Researcher: The target is a cytidyltransferase-like domain-containing protein from Onchocercidae: MDDIALLVIGPKFMQDIGILLASISKTITNKLYVRVAAELDLFEVLSQVYMEGSRVCDTLDIRIIIDDSRERTFKTIISEDKTIECNRTIEKSYDAVVLGGTFDRLHNGHKLLLSRAVMAASERIICGITCGDMIKSKISNDLAELQSIRREDFFSPHVNFALASLN

The starting design is a 76-residue minibinder: MRRYLIIFALADPREVLPPEDFPQTDDEKRDLLRFMIRAARAEGLDLDDTEFNMIGDADPDLFDMFEEVLREVAAE

Predicted complex (target, then binder):
């Protein structure tokens, strides 16, 4: 039983993505990395996979790979077709994107928001995290979660995270 | 120099995004917008080239709030 796998999504897998994710969650226990076929609309797939993942396999940590600059090897690869091309050019219309909120328990909605920012920003993503006297330990936890996402799944070598505080 | 900034204030509060993680009241929304605009200014972004966008359904009240808060911060 593997705790990590790569899912390669093409047009056939999208037809019944909820059934597919539920089936995968029976054998993959920890983390599911996802690559999306270049012919598909990336944000449409991001939206559906994160929403369906929350609905049918909430315990599985789904991470959709947006930038393919890092080499990764996977022991288990689930693909509808070995010939699927996933490399794509993403038009990034803005130099920087600013977003804010709390990231207390990172969930697929946060991953979708961060994914949209990665798709839009060519140089910087500025993530503002609210803080106060009672929130300082919470800010440390939110930062660790953002750094984990930055390191593993959403990182582009040309995108920087920045932290800002209300105080 | 033209640098555009998208400020994503709120994703759609559908099942994926629990409401307690996002601002609920107008005051909370304005506070978050103000925080983000001040963060953009602190990072050296030009507020005159700022653009606002949302994930999910458009909320015209939030666009109005953004414009109000942007003017407020620009006048500081």

What is the site like?

Modeller: It spans target strand residues A96 to G101, neighbouring strands, and a helical face bearing M51, L113 and R116. The binder meets it with two strands, a helix and loops. Nothing here is measured: all structures and binding effects are computed.

Researcher: The best design so far is our incumbent, and changes always name binder residues. Does I6->F/V16->L, in the first strand and following loop, at least match the start?

Modeller: Yes, and it is predicted to surpass it, becoming the incumbent. F6 rests against target V98, which I6 only grazes, and L16 adds target L112 to the M51 contact. Larger hydrophobic side chains probably fill the space better, though either change could be responsible.

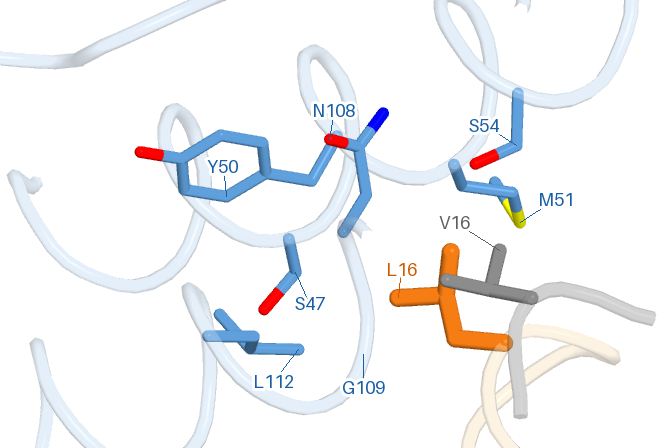
V16->L near target M51 and L112, with the old side chain gray, the new one orange and target residues blue. The close-ups each come from a single predicted structure, whose polar contacts are dashed; a bond that most other predictions lack is treated as absent in the text.

Researcher: Does L32->I/N53->F, in the first helix and second strand, bind better or worse than the incumbent?

Modeller: Far worse, by prediction, with no reliable placement on the target. In the incumbent, L32 lies against target G100 and N53 hydrogen-bonds to target Y94. Phenylalanine cannot make that bond, and isoleucine's branching may fit poorly.

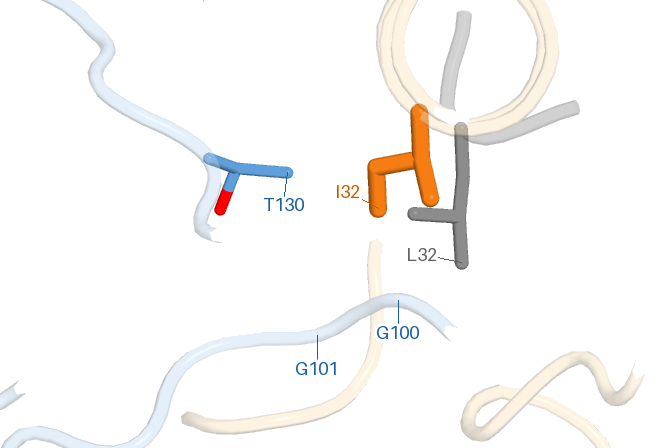
L32->I beside target G100, G101 and T130.

Researcher: True or false: F6->W/L17->M, in the first strand and loop, alters binding very little.

Modeller: False; modelled binding deteriorates. Position 6 still meets target V98 and position 17 target G109, so the contacts don't explain the drop.

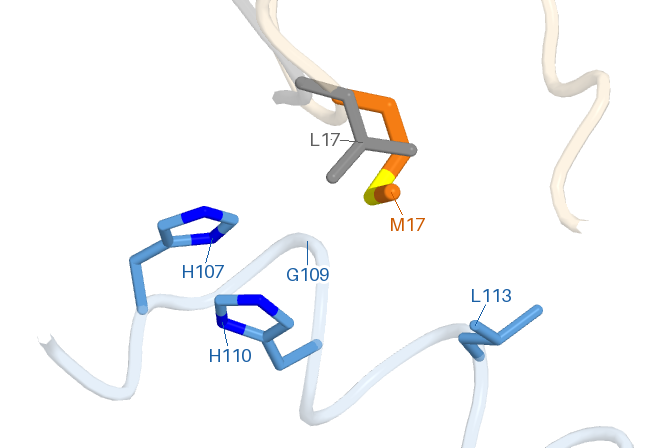
L17->M near target H107, G109 and L113.

Researcher: Up, down or flat for R3->E/A40->L, in the first strand and helix?

Modeller: Sharply down in the prediction, with no dependable pose. R3 normally lies along target Y94 and hydrogen-bonds to S93 and D95, while A40 sits against target V98. Glutamate may repel D95, and leucine may crowd alanine's space.

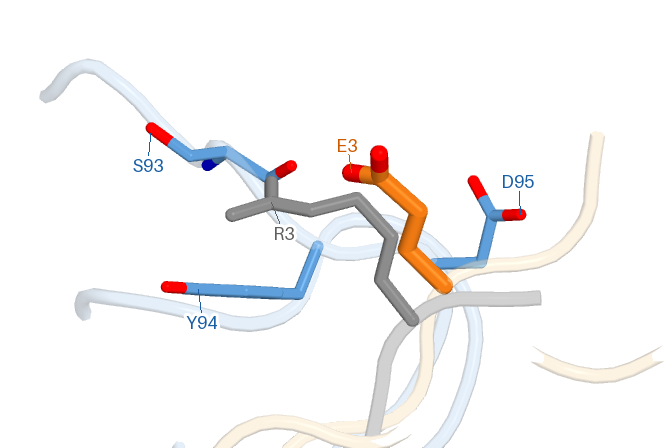
R3->E beside target S93, Y94 and D95.

Researcher: Does L45->S/N53->E, in a loop and the second strand, hold the incumbent's level?

Modeller: Yes, and predicted binding improves, so both changes carry forward. S45 gives up leucine's contact with target I126, while E53 trades target Y94 for a salt bridge to R116. Binder R3 also gains a backbone bond to target A96. The charge pair plausibly helps, but isn't tested alone.

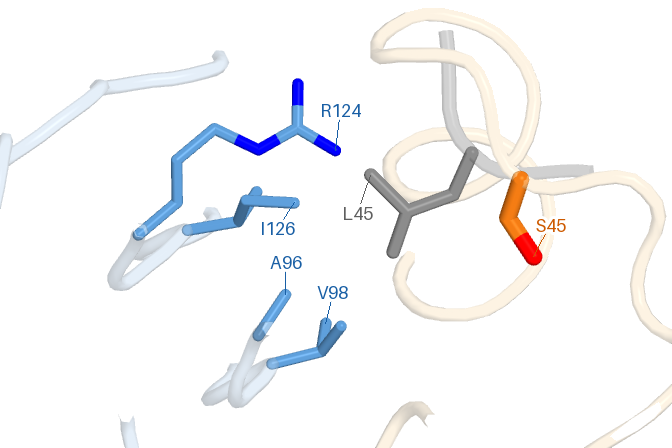
L45->S near target A96, R124 and I126.

Researcher: Better or worse with R3->Y/I7->V, both in the first strand?

Modeller: Much worse, as computed, and the binder shifts. Y3 leaves target S93 to D95 for A96, R124 and I126. V7 loses isoleucine's contacts with target V97, L99, R116 and A117, and its backbone bond to V98. The strand pairing seems to slip.

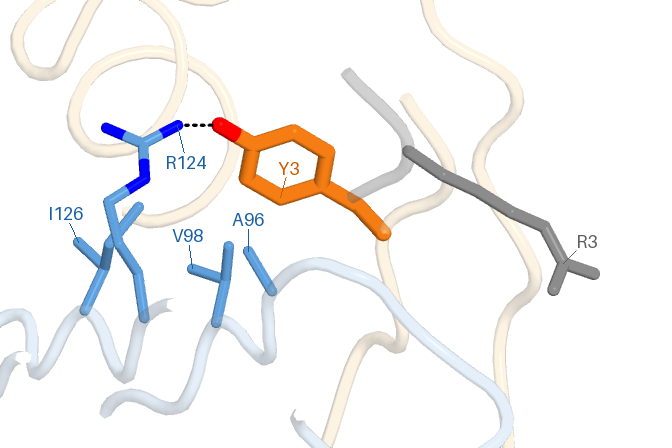
R3->Y near target A96, R124 and I126, with the two binders superposed.

Researcher: True or false: R3->W/E53->L, one in each strand, makes little difference.

Modeller: False; predicted binding falls steeply. W3 touches only target A96, without arginine's hydrogen bonds, and uncharged L53 loses the bridge to target R116. Hydrophobic bulk apparently cannot replace these polar links.

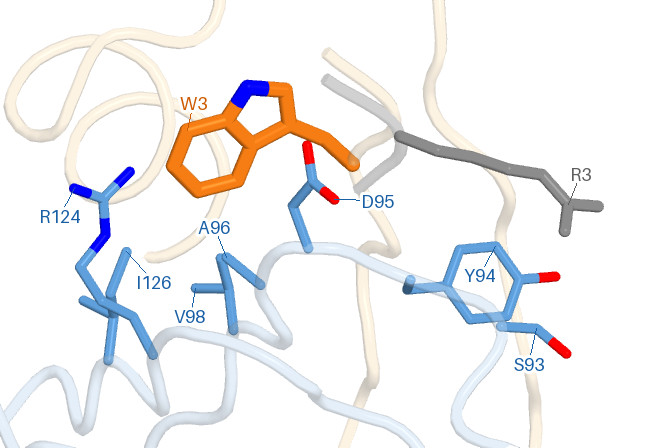
R3->W near target S93 to A96.

Researcher: Which way does R3->I/M36->Y, in the first strand and helix, move binding?

Modeller: Far down, in the model, and the pose moves. Y36 keeps methionine's contacts with target V98 to G100, but I3 retains only target A96. The lost hydrogen bonds are a likely cause, though tyrosine's bulk may contribute.

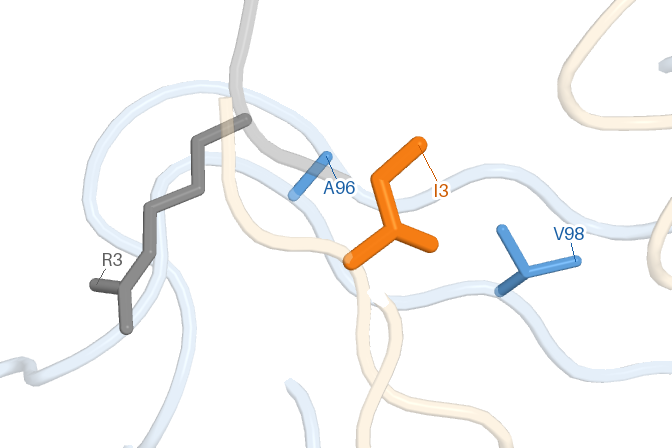
R3->I near target A96 and V98, with the two binders superposed.

Researcher: Is E20->R/E51->K, in the loop and second strand, at least as good as the incumbent?

Modeller: Yes, it is predicted to match it roughly, and the incumbent stays. Neither residue at 20 holds a contact. K51 loses glutamate's hydrogen bond to target Y94 but still leans on it, so that bond looks dispensable.

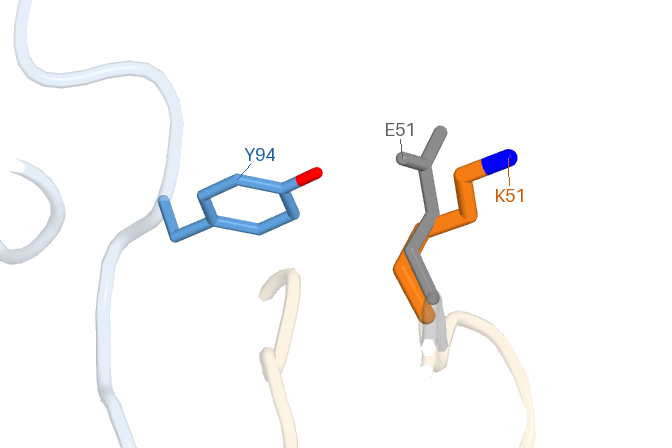
E51->K beside target Y94.

Researcher: Is R3->L/E43->Y, in the first strand and helix, better or worse?

Modeller: Far worse by prediction, with no trustworthy pose. Leucine lacks R3's polar tip, and tyrosine cannot form E43's salt bridge to target R124. Either loss could unseat the binder.

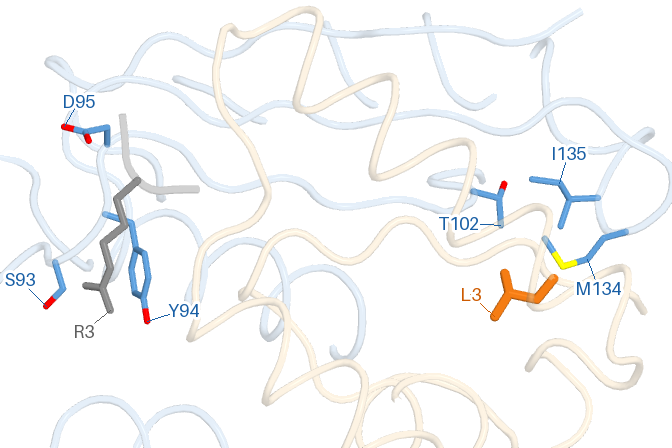
R3->L near target S93, Y94 and D95, with the variant laid onto the incumbent's pose.

Researcher: True or false: Y4->F/I55->Y, one in each strand, hardly affects binding.

Modeller: False; computed binding weakens. F4 keeps target A96 and V98 but has no hydroxyl to bond with R124. Y55 keeps target L113 and R116, adding F43 and a hydrogen bond to R116. Extra contacts evidently don't guarantee a better fit.

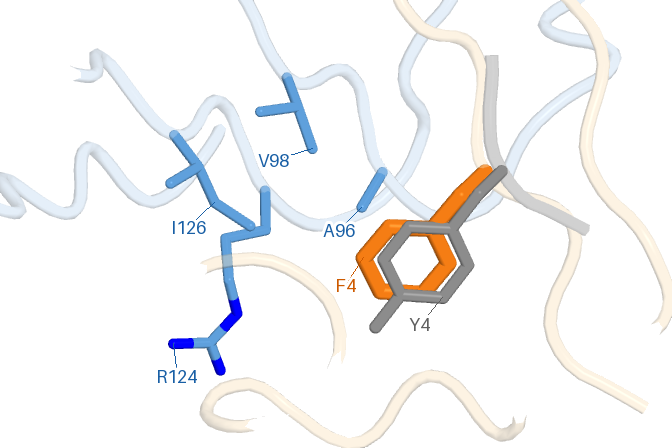
Y4->F near target A96, V98 and R124.

Researcher: Up, down or flat for I7->A/L16->G, in the first strand and loop?

Modeller: Down heavily, the model predicts. A7 keeps only its backbone bond to target V98, and G16 loses leucine's hold on target Y50, M51, N108 and G109. Trimming both probably leaves hydrophobic surface unfilled.

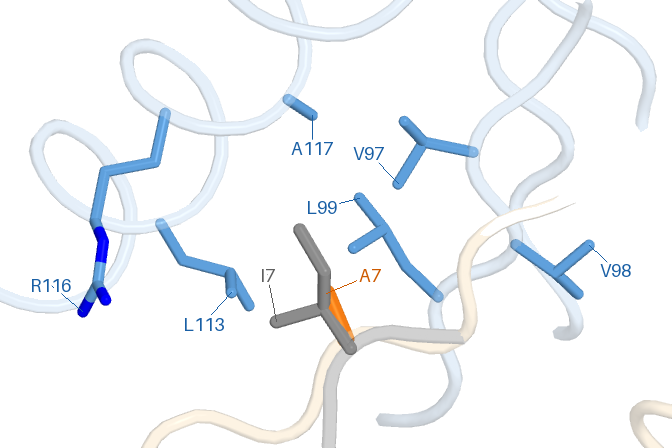
I7->A near target V97, L99, R116 and A117.

Researcher: Does E20->Y/E28->F, in the loop and first helix, clear the incumbent's bar?

Modeller: No, it is predicted to fall far short. Neither glutamate has a lasting contact, nor does F28. Y20 reaches target H107, but binder D21 loses its hydrogen bond there. The ring may disturb the loop, though this only partly explains so large a drop.

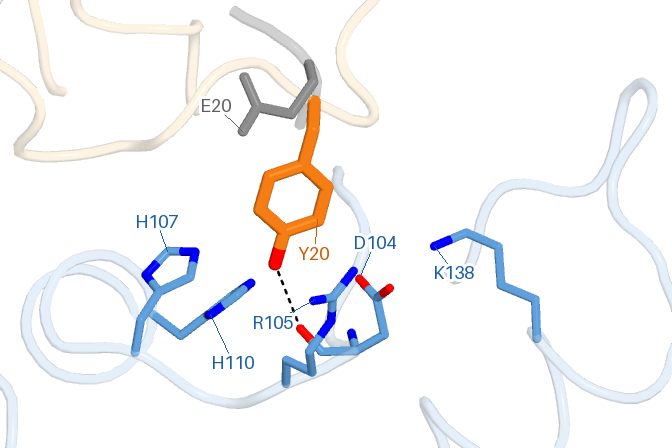
E20->Y near target R105, H107 and H110.

Researcher: Better or worse with Y4->Q/L5->F, neighbours in the first strand?

Modeller: Much worse, as modelled. Q4 only brushes target Y94 and A96, losing V98 and R124. F5 keeps leucine's contacts and adds target R116 and A120, yet binder R3 loses its backbone bond to target A96. Redistributing bulk may strain the strand pairing.

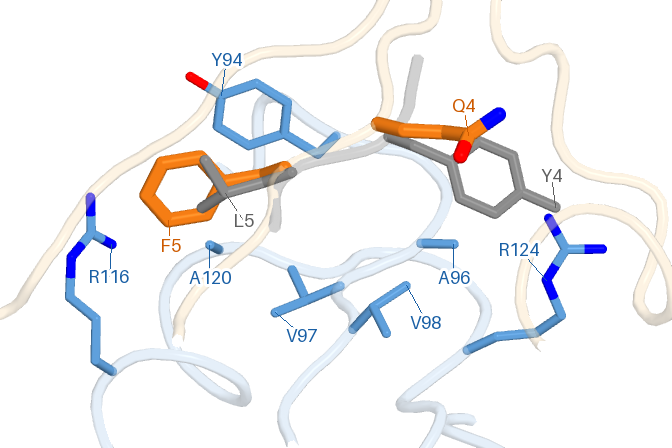
Y4->Q/L5->F near target Y94, V98, R116 and R124.

Researcher: True or false: P13->E/F63->Q, in the loop and second helix, has little effect.

Modeller: False; predicted binding improves, and this becomes the incumbent. Neither position steadily touches the target before or after, so contacts offer no explanation. An effect on the binder's own shape is possible.

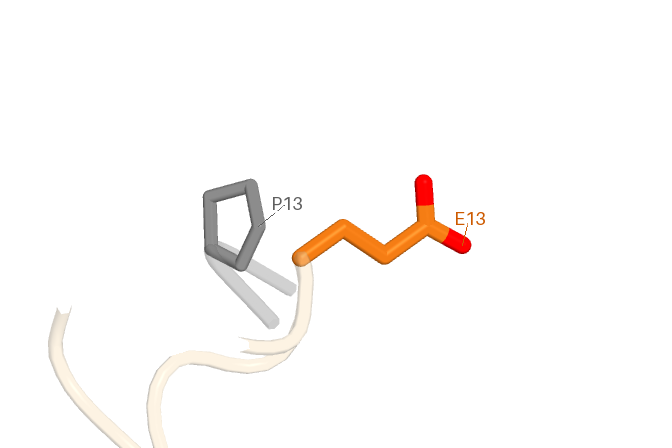
P13->E, with no target residue close enough to draw.

Researcher: Up, down or flat for R2->K/L5->K, just before and within the first strand?

Modeller: Down, by prediction. K2 preserves the salt bridge to target E123. K5 keeps its backbone bonds but loses leucine's contact with target V97 and brings positive charge near R116, making it the likelier culprit.

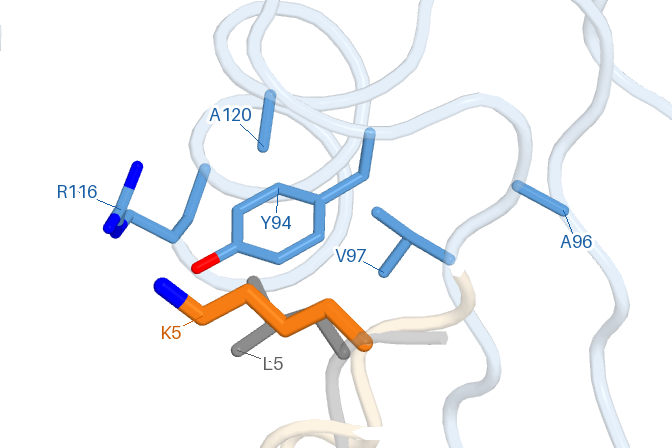
L5->K near target Y94, V97 and R116.

Researcher: Does I7->V/D21->P, in the first strand and loop, at least equal the incumbent?

Modeller: No, its computed binding is far weaker. The shorter V7 touches target L99 but loses V97, R116 and A117. P21 lacks aspartate's hydrogen bond to target H107 and may also distort the loop.

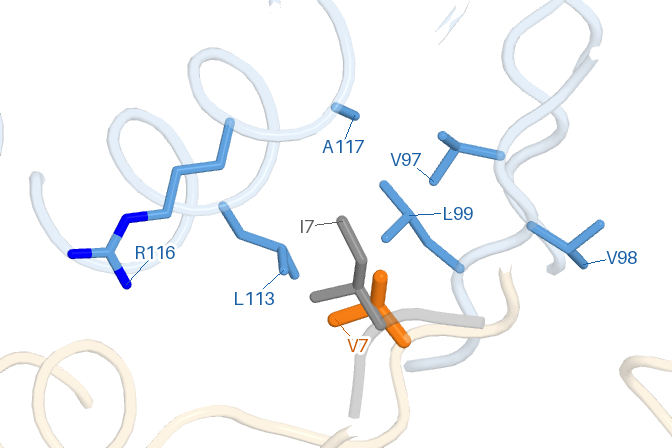
I7->V near target V97, L99, R116 and A117.

Researcher: Better or worse with P18->L/F22->V, both in the loop?

Modeller: Worse, the model predicts. L18 only skims target H107, where proline nestles, and V22 loses phenylalanine's contact with target L113. Both rings seem to help seat the loop.

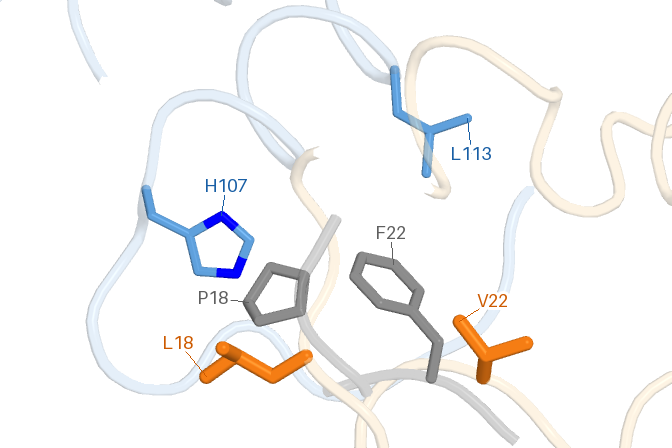
P18->L/F22->V near target H107 and L113.

Researcher: Which design is best overall?

Modeller: The one carrying I6->F/P13->E/V16->L/L45->S/N53->E/F63->Q. It is predicted to bind far better than the start, with a confidently modelled interface: MRRYLFIFALADERELLPPEDFPQTDDEKRDLLRFMIRAARAEGSDLDDTEFEMIGDADPDLQDMFEEVLREVAAE

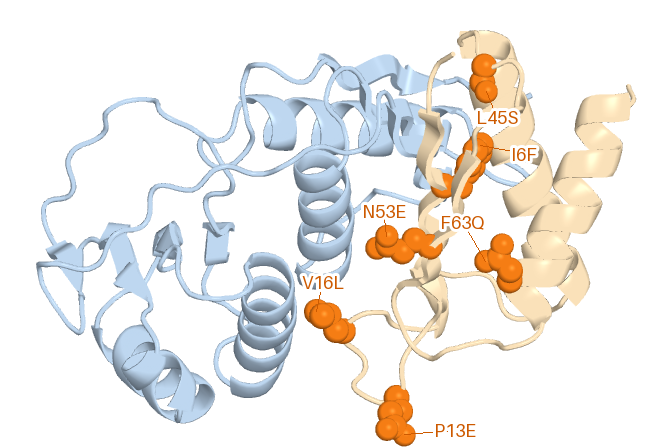
The final complex, target pale blue and binder pale orange, with side chains that differ from the start as orange spheres.

Researcher: What does this target want from a binder?

Modeller: The predictions favor a binder strand, residues 3 to 7, paired backbone to backbone with target D95 to V98. They favor arginine at 3, tyrosine at 4 and hydrophobic L5, F6 and I7. Every variant replacing R3 or shortening I7 fares far worse, though changes always come in pairs, so individual roles are inferred.

In the binder's loop, they favor leucine at 16 against target Y50 and M51, P18 and D21 at target H107, and F22 on target L113. Binder L32, F35 and M36 supply hydrophobic cover around target G100 and G128 to T130. Charges pair up around these: binder R2 with target E123, and binder E43 and E53 with target R124 and R116.

They argue against trimming the hydrophobic anchors, putting positive charge at 5, swapping polar links for hydrophobic groups, and adding aromatic bulk merely to gain contacts.